Side-chain changes in a nanobody designed against a bacterial GIY-YIG domain-containing protein

The starting design was a 118-residue nanobody with this sequence: QVQLVESGGGLVQAGGSLRLSCVVSGSDFDSFNSGWYRQAPGKQRELVAAINPEGITYYVDSVKGRFTISKDNAKKTVYLQMNSLKPEDTADYFCNLLEIGEGAKEVWGQGTQVTVSS

Its target was a bacterial GIY-YIG domain-containing protein: MNDKGYFVYILLCADGTFYTGTSNDVDKRVKTHNSGKGAKYTKTRRPVKLLYTEKLTDKSAALKREIEIKKLSRMKKEKLLDMNGINWR

The predicted pose of the binder on its target:
Amino acid sequence: MNDKGYFVYILLCADGTFYTGTSNDVDKRVKTHNSGKGAKYTKTRRPVKLLYTEKLTDKSAALKREIEIKKLSRMKKEKLLDMNGINWR
Amino acid sequence: QVQLVESGGGLVQAGGSLRLSCVVSGSDFDSFNSGWYRQAPGKQRELVAAINPEGITYYVDSVKGRFTISKDNAKKTVYLQMNSLKPEDTADYFCNLLEIGEGAKEVWGQGTQVTVSS
């Protein structure tokens, strides 16, 4: 059986804000965001850059994790990225 | 100003069904995570079901197979179809939007009571 894991991801938007989402194919999803067909939030804040991915066992777990990350303050999101060695600055 | 108005709660017999609605005004509905939480007396509010802009859903284990979250972007409405209701589903049910952007910003409705009699 193929690995059907899902990912939560964080984008850096052109205005410096973060966008958190979930996908089974993050690279494709980033292209969709940059084409303007991803989400209304990112459409006006293109280009977007992938900063972070985290694999979850299924789409439900990924959505739960997405909600958790979205509830983090900006400072806590920055700490998550820093702890993972991601240069978001 | 963003407002959420829940409806569809009430008293129902065990095994019955209810459909909760949450109408959203004053915001860009399409870009938000939408969710239903519930809170029974003396307990913490728990996430019951969620749906994101891509249509991916989450359900707490106790409601899987019985509850279905959906949304209608044109009507800016989030639904929770609750089937096979049990007395333990009795709670105040709250609609929630989780805004995208700087910080964690949530918008809550006033709640709608669901009472399931045995």

All structures were computed, and every effect on binding is a prediction drawn from them rather than a measurement. Numbering runs sequentially along each chain, without an antibody scheme.

The nanobody sat against a target helix that includes Lys59 through Lys71. From CDR2, Asn52, Ile56 and Tyr58 gathered around target Leu63, while Glu54 paired with target Arg29. From CDR1, Asn33 hydrogen-bonded to target Glu66 and Lys70, and Asp28 paired with target Lys40. Framework Tyr37 hydrogen-bonded to target Lys71. CDR3 covered that end of the helix and reached the target strand carrying Thr17 and Tyr19.

Under A104V, in CDR3, predicted binding was essentially unaffected. Binder Ala104 had rested against target Lys71, whereas the larger valine found no steady partner, so that small contact seemed dispensable. The starting design was kept.

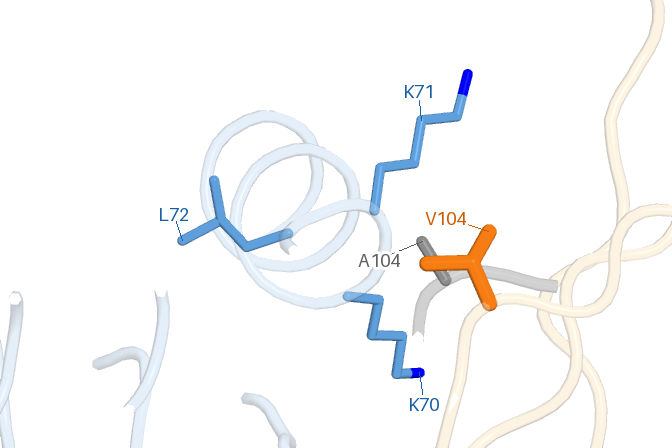
A104V near target Lys70, Lys71 and Leu72, with the old side chain gray, the new one orange and target residues blue. Only one of the repeated predictions is pictured each time, with dashes for its possible hydrogen bonds; the discussion ignores those that don't recur across predictions.

The computed effect of Y58N, in CDR2, was a large reduction in binding, and the change was dropped. Binder Tyr58 had lain across target Ser60, Leu63 and Lys64. The variant could not be placed reliably on the target, leaving no new contacts to read. A short, polar amide was plausibly a poor cover for the leucine and the hydrocarbon stem of the lysine.

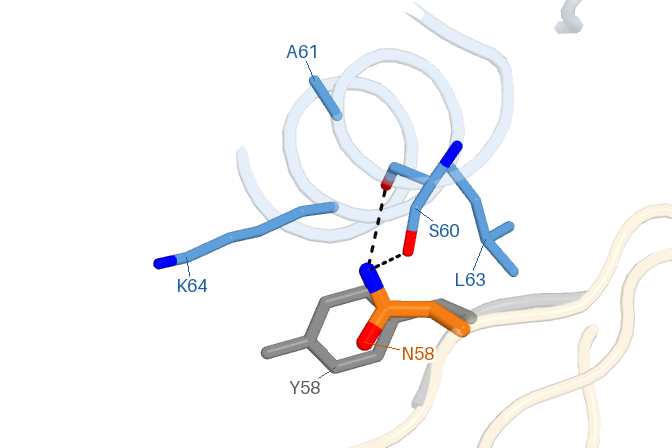
Y58N beside target Ser60, Leu63 and Lys64.

The S31G variant, altered in CDR1, was predicted to associate with the target about as readily as the starting design. Binder Ser31 had only grazed target Lys40 and Tyr41, and glycine made no lasting contact. The serine apparently contributed little, and the change was not kept.

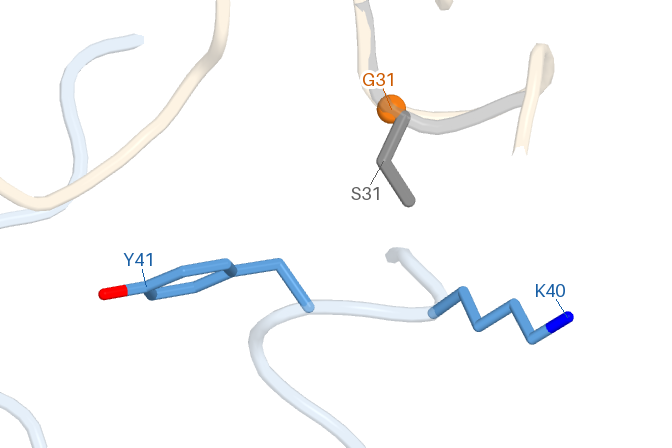
S31G beside target Lys40 and Tyr41.

It seemed that Y58T left predicted affinity where it was. Threonine kept the tyrosine's contacts with target Ser60, Leu63 and Lys64 and added a hydrogen bond to Ser60. Elsewhere, binder Asn33 and Ile100 lost close contact with target Lys70, and binder Glu54 lay less snugly against target Arg29. The change was not adopted, but it showed that a ring was not required here. Threonine's methyl group may have supplied nonpolar surface that asparagine lacked.

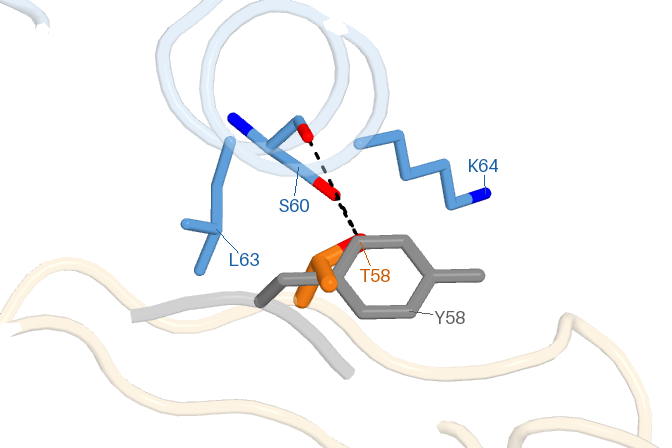
Y58T with target Ser60, Leu63 and Lys64.

Modeling suggested that, upon S31D, the binder retained its affinity. Where serine had hardly reached the target, aspartate lay against target Lys40 and hydrogen-bonded to the backbone of Lys40 and Tyr41. Binder Ala104 lost its contact with target Lys71. The new bonds may only have repaid the cost of stripping water from a charged group, and the starting design remained the best design so far.

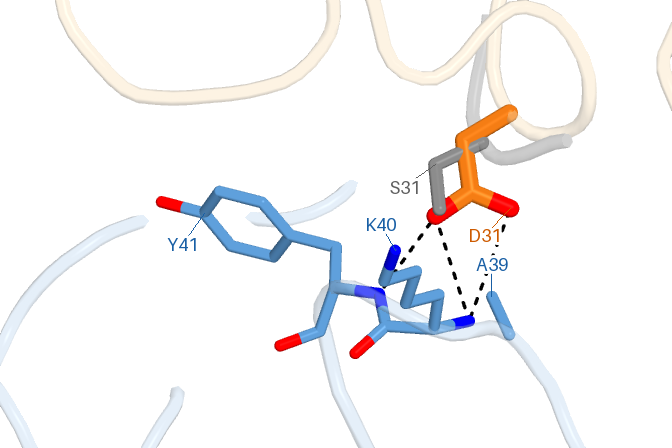
S31D at target Ala39, Lys40 and Tyr41.

The L98N variant, in CDR3, was predicted to bind less tightly than the best design so far and was set aside. Binder Leu98 had nestled against target Ile67, Lys70 and Lys71, while asparagine merely brushed Lys70. Binder Asn33 also lost its hold on target Lys70, and binder Asn52 its hydrogen bond to target Glu66, although binder Glu102 gained a backbone bond to target Phe18. Leucine probably suited the greasy patch formed by the isoleucine and lysine stems, and may have steadied the polar contacts nearby.

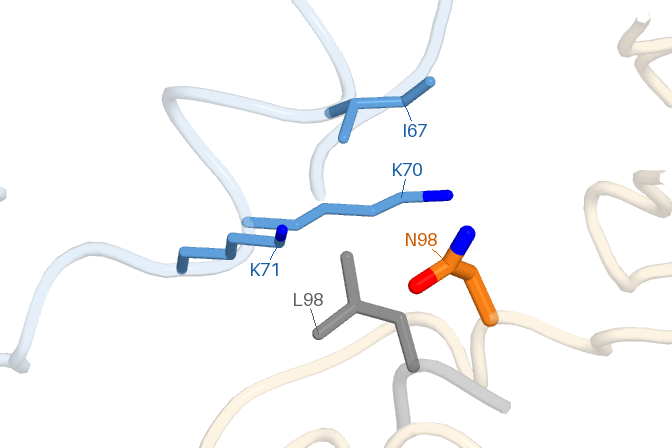
L98N facing target Ile67, Lys70 and Lys71.

Under E106D, also in CDR3, modeled binding was about the same, so glutamate stayed. The shorter acid kept the salt bridge to target Lys71 but no longer lay along that side chain. The backbone of binder Glu102 gained a hydrogen bond to target Tyr41, while binder Asn33, Asn52 and Glu54 loosened from target Lys70, Glu66 and Arg29, respectively. Either acid appeared long enough to reach the lysine's charge.

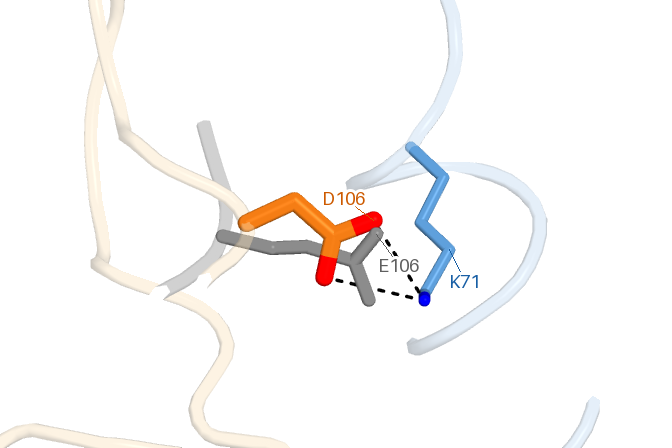
E106D next to target Lys71.

Judged against the best design so far, the predicted effect of Y59I was neutral. This CDR2 residue only skimmed target Ser60, whether as tyrosine or isoleucine, and probably lay too far out to matter. Tyrosine was retained.

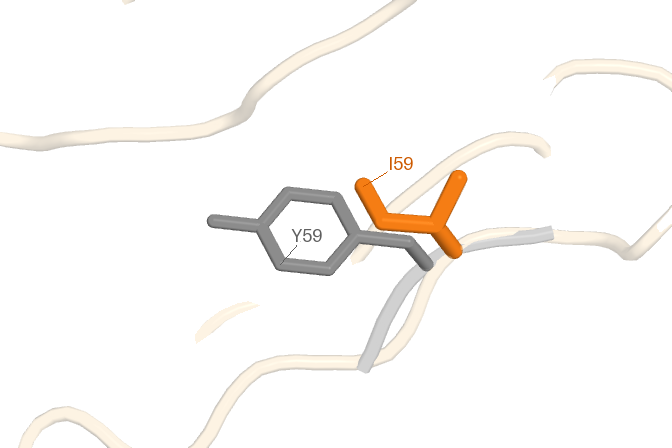
Y59I, with no target residue near enough to be drawn.

The N33W variant, in CDR1, was predicted to associate far less readily than the best design so far and was discarded. Binder Asn33 had hydrogen-bonded to target Glu66 and Lys70 and sat close against the lysine. With tryptophan, no trustworthy bound arrangement emerged. The bulky indole presumably could neither fit against the helix nor bridge its opposite charges as an amide can.

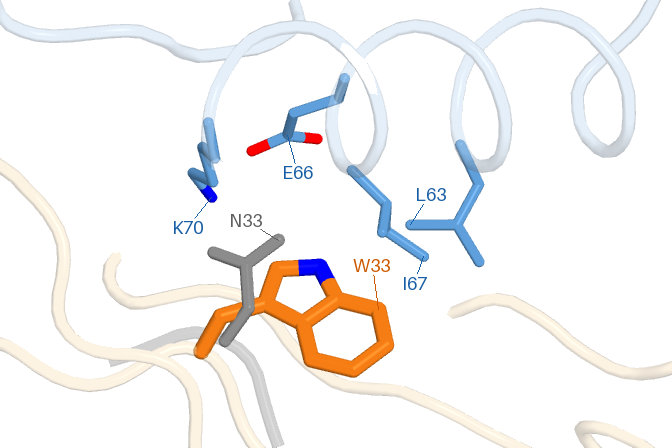
N33W among target Leu63, Glu66, Ile67 and Lys70.

It appeared that I56F, in CDR2, left predicted affinity higher. Binder Ile56 had touched target Thr22, Lys59 and Leu63, and phenylalanine kept these while reaching Ser23 and Ala62. The ring likely filled more of the space where the target's strand meets its helix. Elsewhere, the backbone of binder Glu102 gained a hydrogen bond to target Tyr41, and binder Glu54 eased away from target Arg29. This variant became the best design so far.

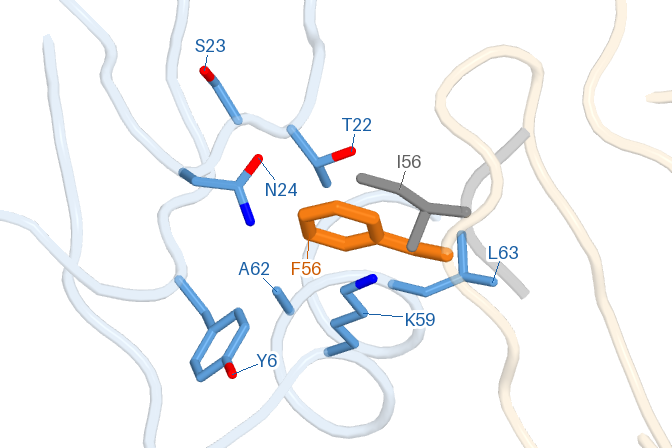
I56F among target Thr22, Ser23, Lys59, Ala62 and Leu63.

Modeling suggested that, with N33A added to the I56F design, the binder lost affinity. Alanine could not make the asparagine's hydrogen bonds to target Glu66 and Lys70, and scarcely reached the lysine. With both a smaller and a larger replacement faring worse, the site seemed to need a compact group that both donates and accepts hydrogen bonds. Asparagine stayed.

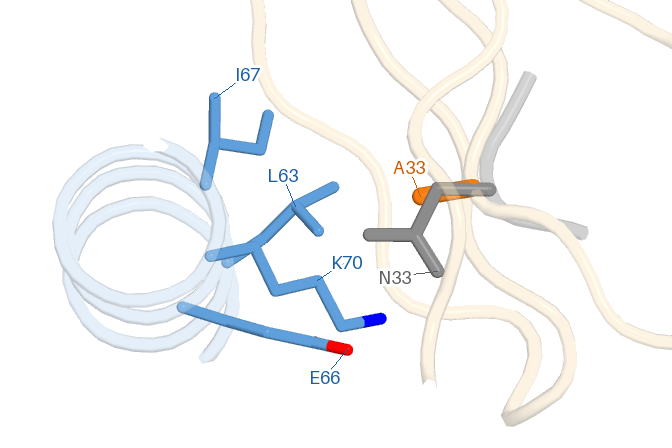
N33A among target Leu63, Glu66, Ile67 and Lys70.

The S31D variant, now built on I56F, was predicted to bind more tightly than the best design so far. Serine had made only glancing contact with target Lys40, whereas aspartate settled against Ala39 and Lys40 and hydrogen-bonded to the Lys40 backbone. Binder Ala104 again lost contact with target Lys71. A carboxylate plausibly suited a backbone amide beside a positive side chain, but the contacts did not explain why the same change had been neutral earlier. S31D/I56F was carried forward.

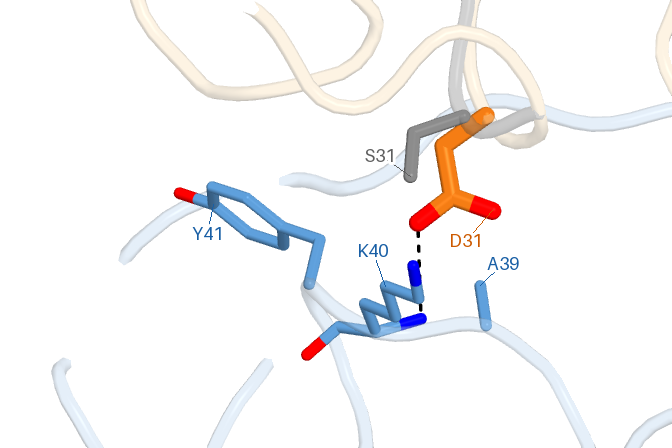
S31D with target Ala39, Lys40 and Tyr41.

Under I100S, in CDR3, predicted binding was better. Binder Ile100 had leaned on target Tyr19 and Lys70. Serine kept the Tyr19 contact and hydrogen-bonded to Lys70, and its backbone bonded to that of target Thr20. Binder Glu102 gained contact with target Phe18, while binder Asp31 sat less closely against target Lys40 and binder Phe56 left target Ser23. A small polar residue may have let the loop approach the strand while offering the lysine a partner. S31D/I56F/I100S became the best design so far.

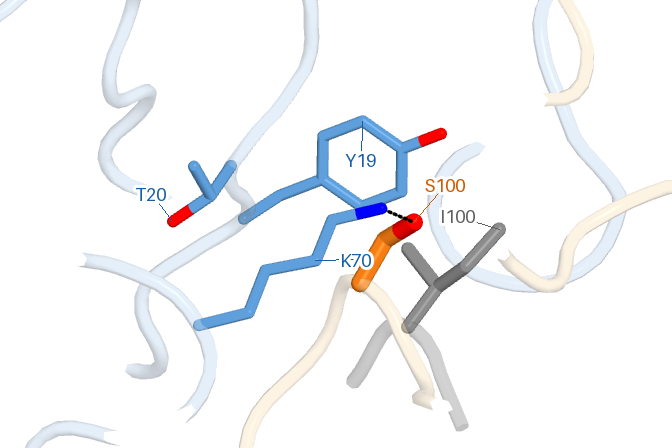
I100S beside target Tyr19, Thr20 and Lys70.

The computed effect of E102Y, judged against that design, was neutral. Tyrosine at this CDR3 position kept the contact with target Thr17 and the backbone hydrogen bond to Tyr41, but lost the glutamate's salt bridge to target Arg74 and its contacts with Phe18. The salt bridge may have been worth little, as is common for charge pairs exposed to water. The change was not kept.

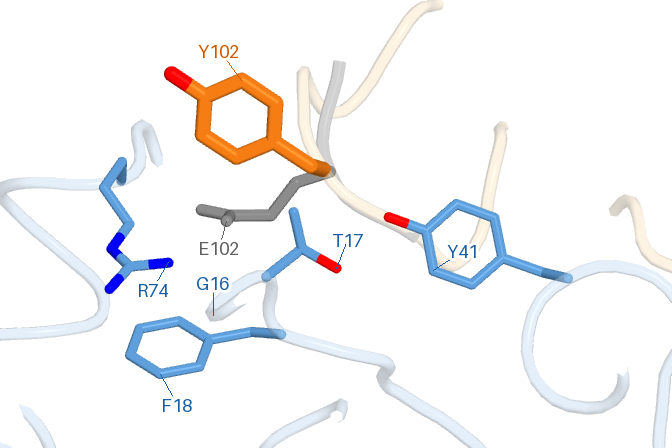
E102Y near target Thr17, Phe18, Tyr41 and Arg74.

The Y58W variant was expected to associate about as readily as the best design so far. In that design binder Tyr58 covered target Leu63 and Lys64, and tryptophan extended this to Ser60. As with threonine, some nonpolar cover seemed sufficient, and a larger ring added no evident benefit. Tyrosine remained.

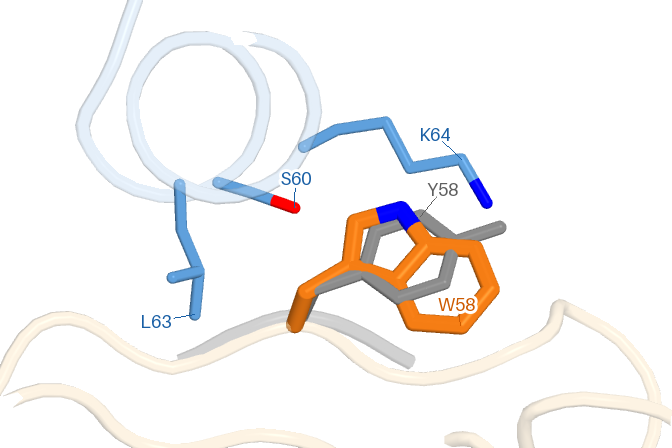
Y58W over target Ser60, Leu63 and Lys64.

It seemed that S100D left modeled affinity unchanged, and serine was kept. Aspartate touched target Tyr19 and Tyr41 and formed a salt bridge with Lys70, but lacked the serine's backbone bond to Thr20. Binder Asn33 lost its grip on target Lys70 and binder Glu102 drew back from target Phe18, while binder Phe56 and Ala104 picked up target Ser23 and Lys70, respectively. The gains and losses may have canceled, with the acid taking the lysine from an existing partner.

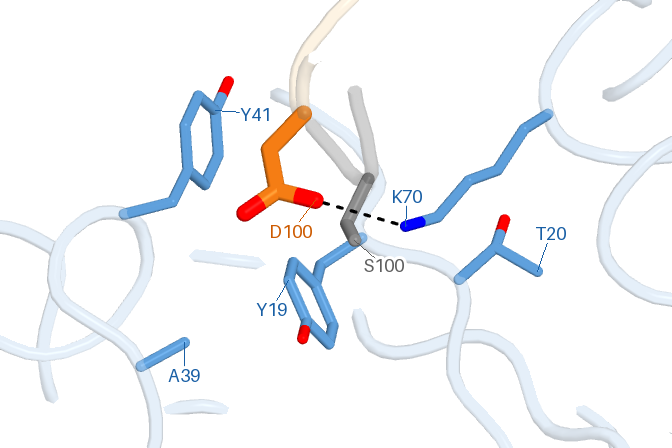
S100D near target Tyr19, Thr20, Tyr41 and Lys70.

Modeling suggested that, upon E102Q, the binder retained its affinity. Glutamine gave up the salt bridge to target Arg74 and the snug fit against Phe18, but still touched Thr17 and hydrogen-bonded through its backbone to Phe18 and Tyr41. Binder Ala104 regained contact with target Lys71. The negative charge again appeared dispensable, and the change was not adopted.

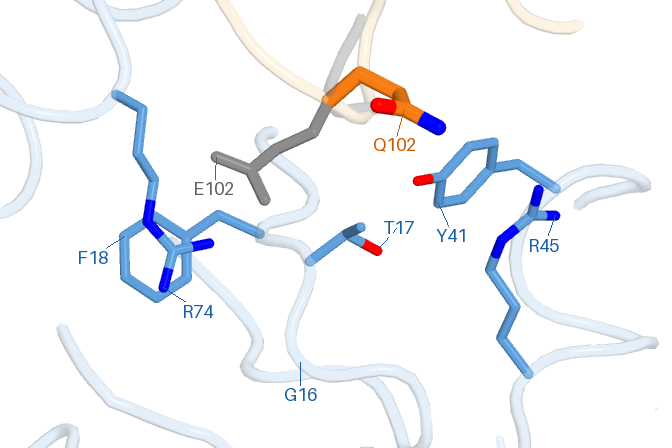
E102Q near target Thr17, Phe18, Tyr41 and Arg74.

The best design overall was S31D/I56F/I100S, predicted to bind far better than the start, with a confidently modeled interface. Its sequence was: QVQLVESGGGLVQAGGSLRLSCVVSGSDFDDFNSGWYRQAPGKQRELVAAINPEGFTYYVDSVKGRFTISKDNAKKTVYLQMNSLKPEDTADYFCNLLESGEGAKEVWGQGTQVTVSS

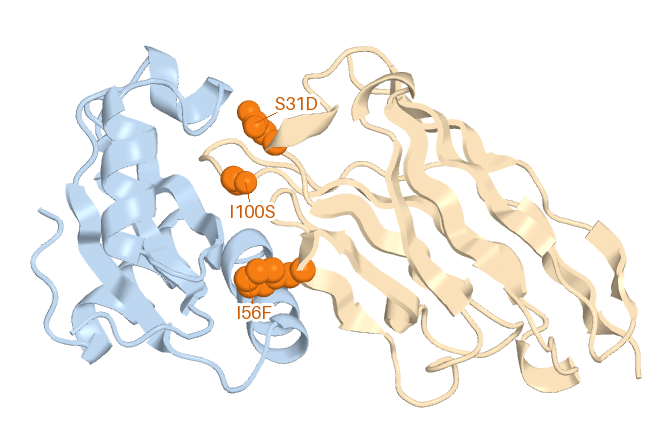
The final complex, with the target pale blue, the binder pale orange and the side chains changed by S31D/I56F/I100S as orange spheres.

Taken together, the predictions favored a binder that covers the nonpolar parts of the target helix, with phenylalanine at binder position 56 between target Thr22 and Leu63, and leucine at 98 against target Ile67 and the neighboring lysines. Tyrosine, tryptophan or threonine served at binder position 58. They also favored compact polar residues: Asn33 bridging target Glu66 and Lys70, serine or aspartate at 100 beside target Tyr19 and Lys70, and, at least alongside Phe56, Asp31 at the backbone of target Lys40. Binder positions 59, 102, 104 and 106 tolerated the changes tried, though only acids were examined at 106. The choices to avoid were asparagine at binder position 58 or 98, and either a bulky ring or a side chain unable to hydrogen-bond at 33.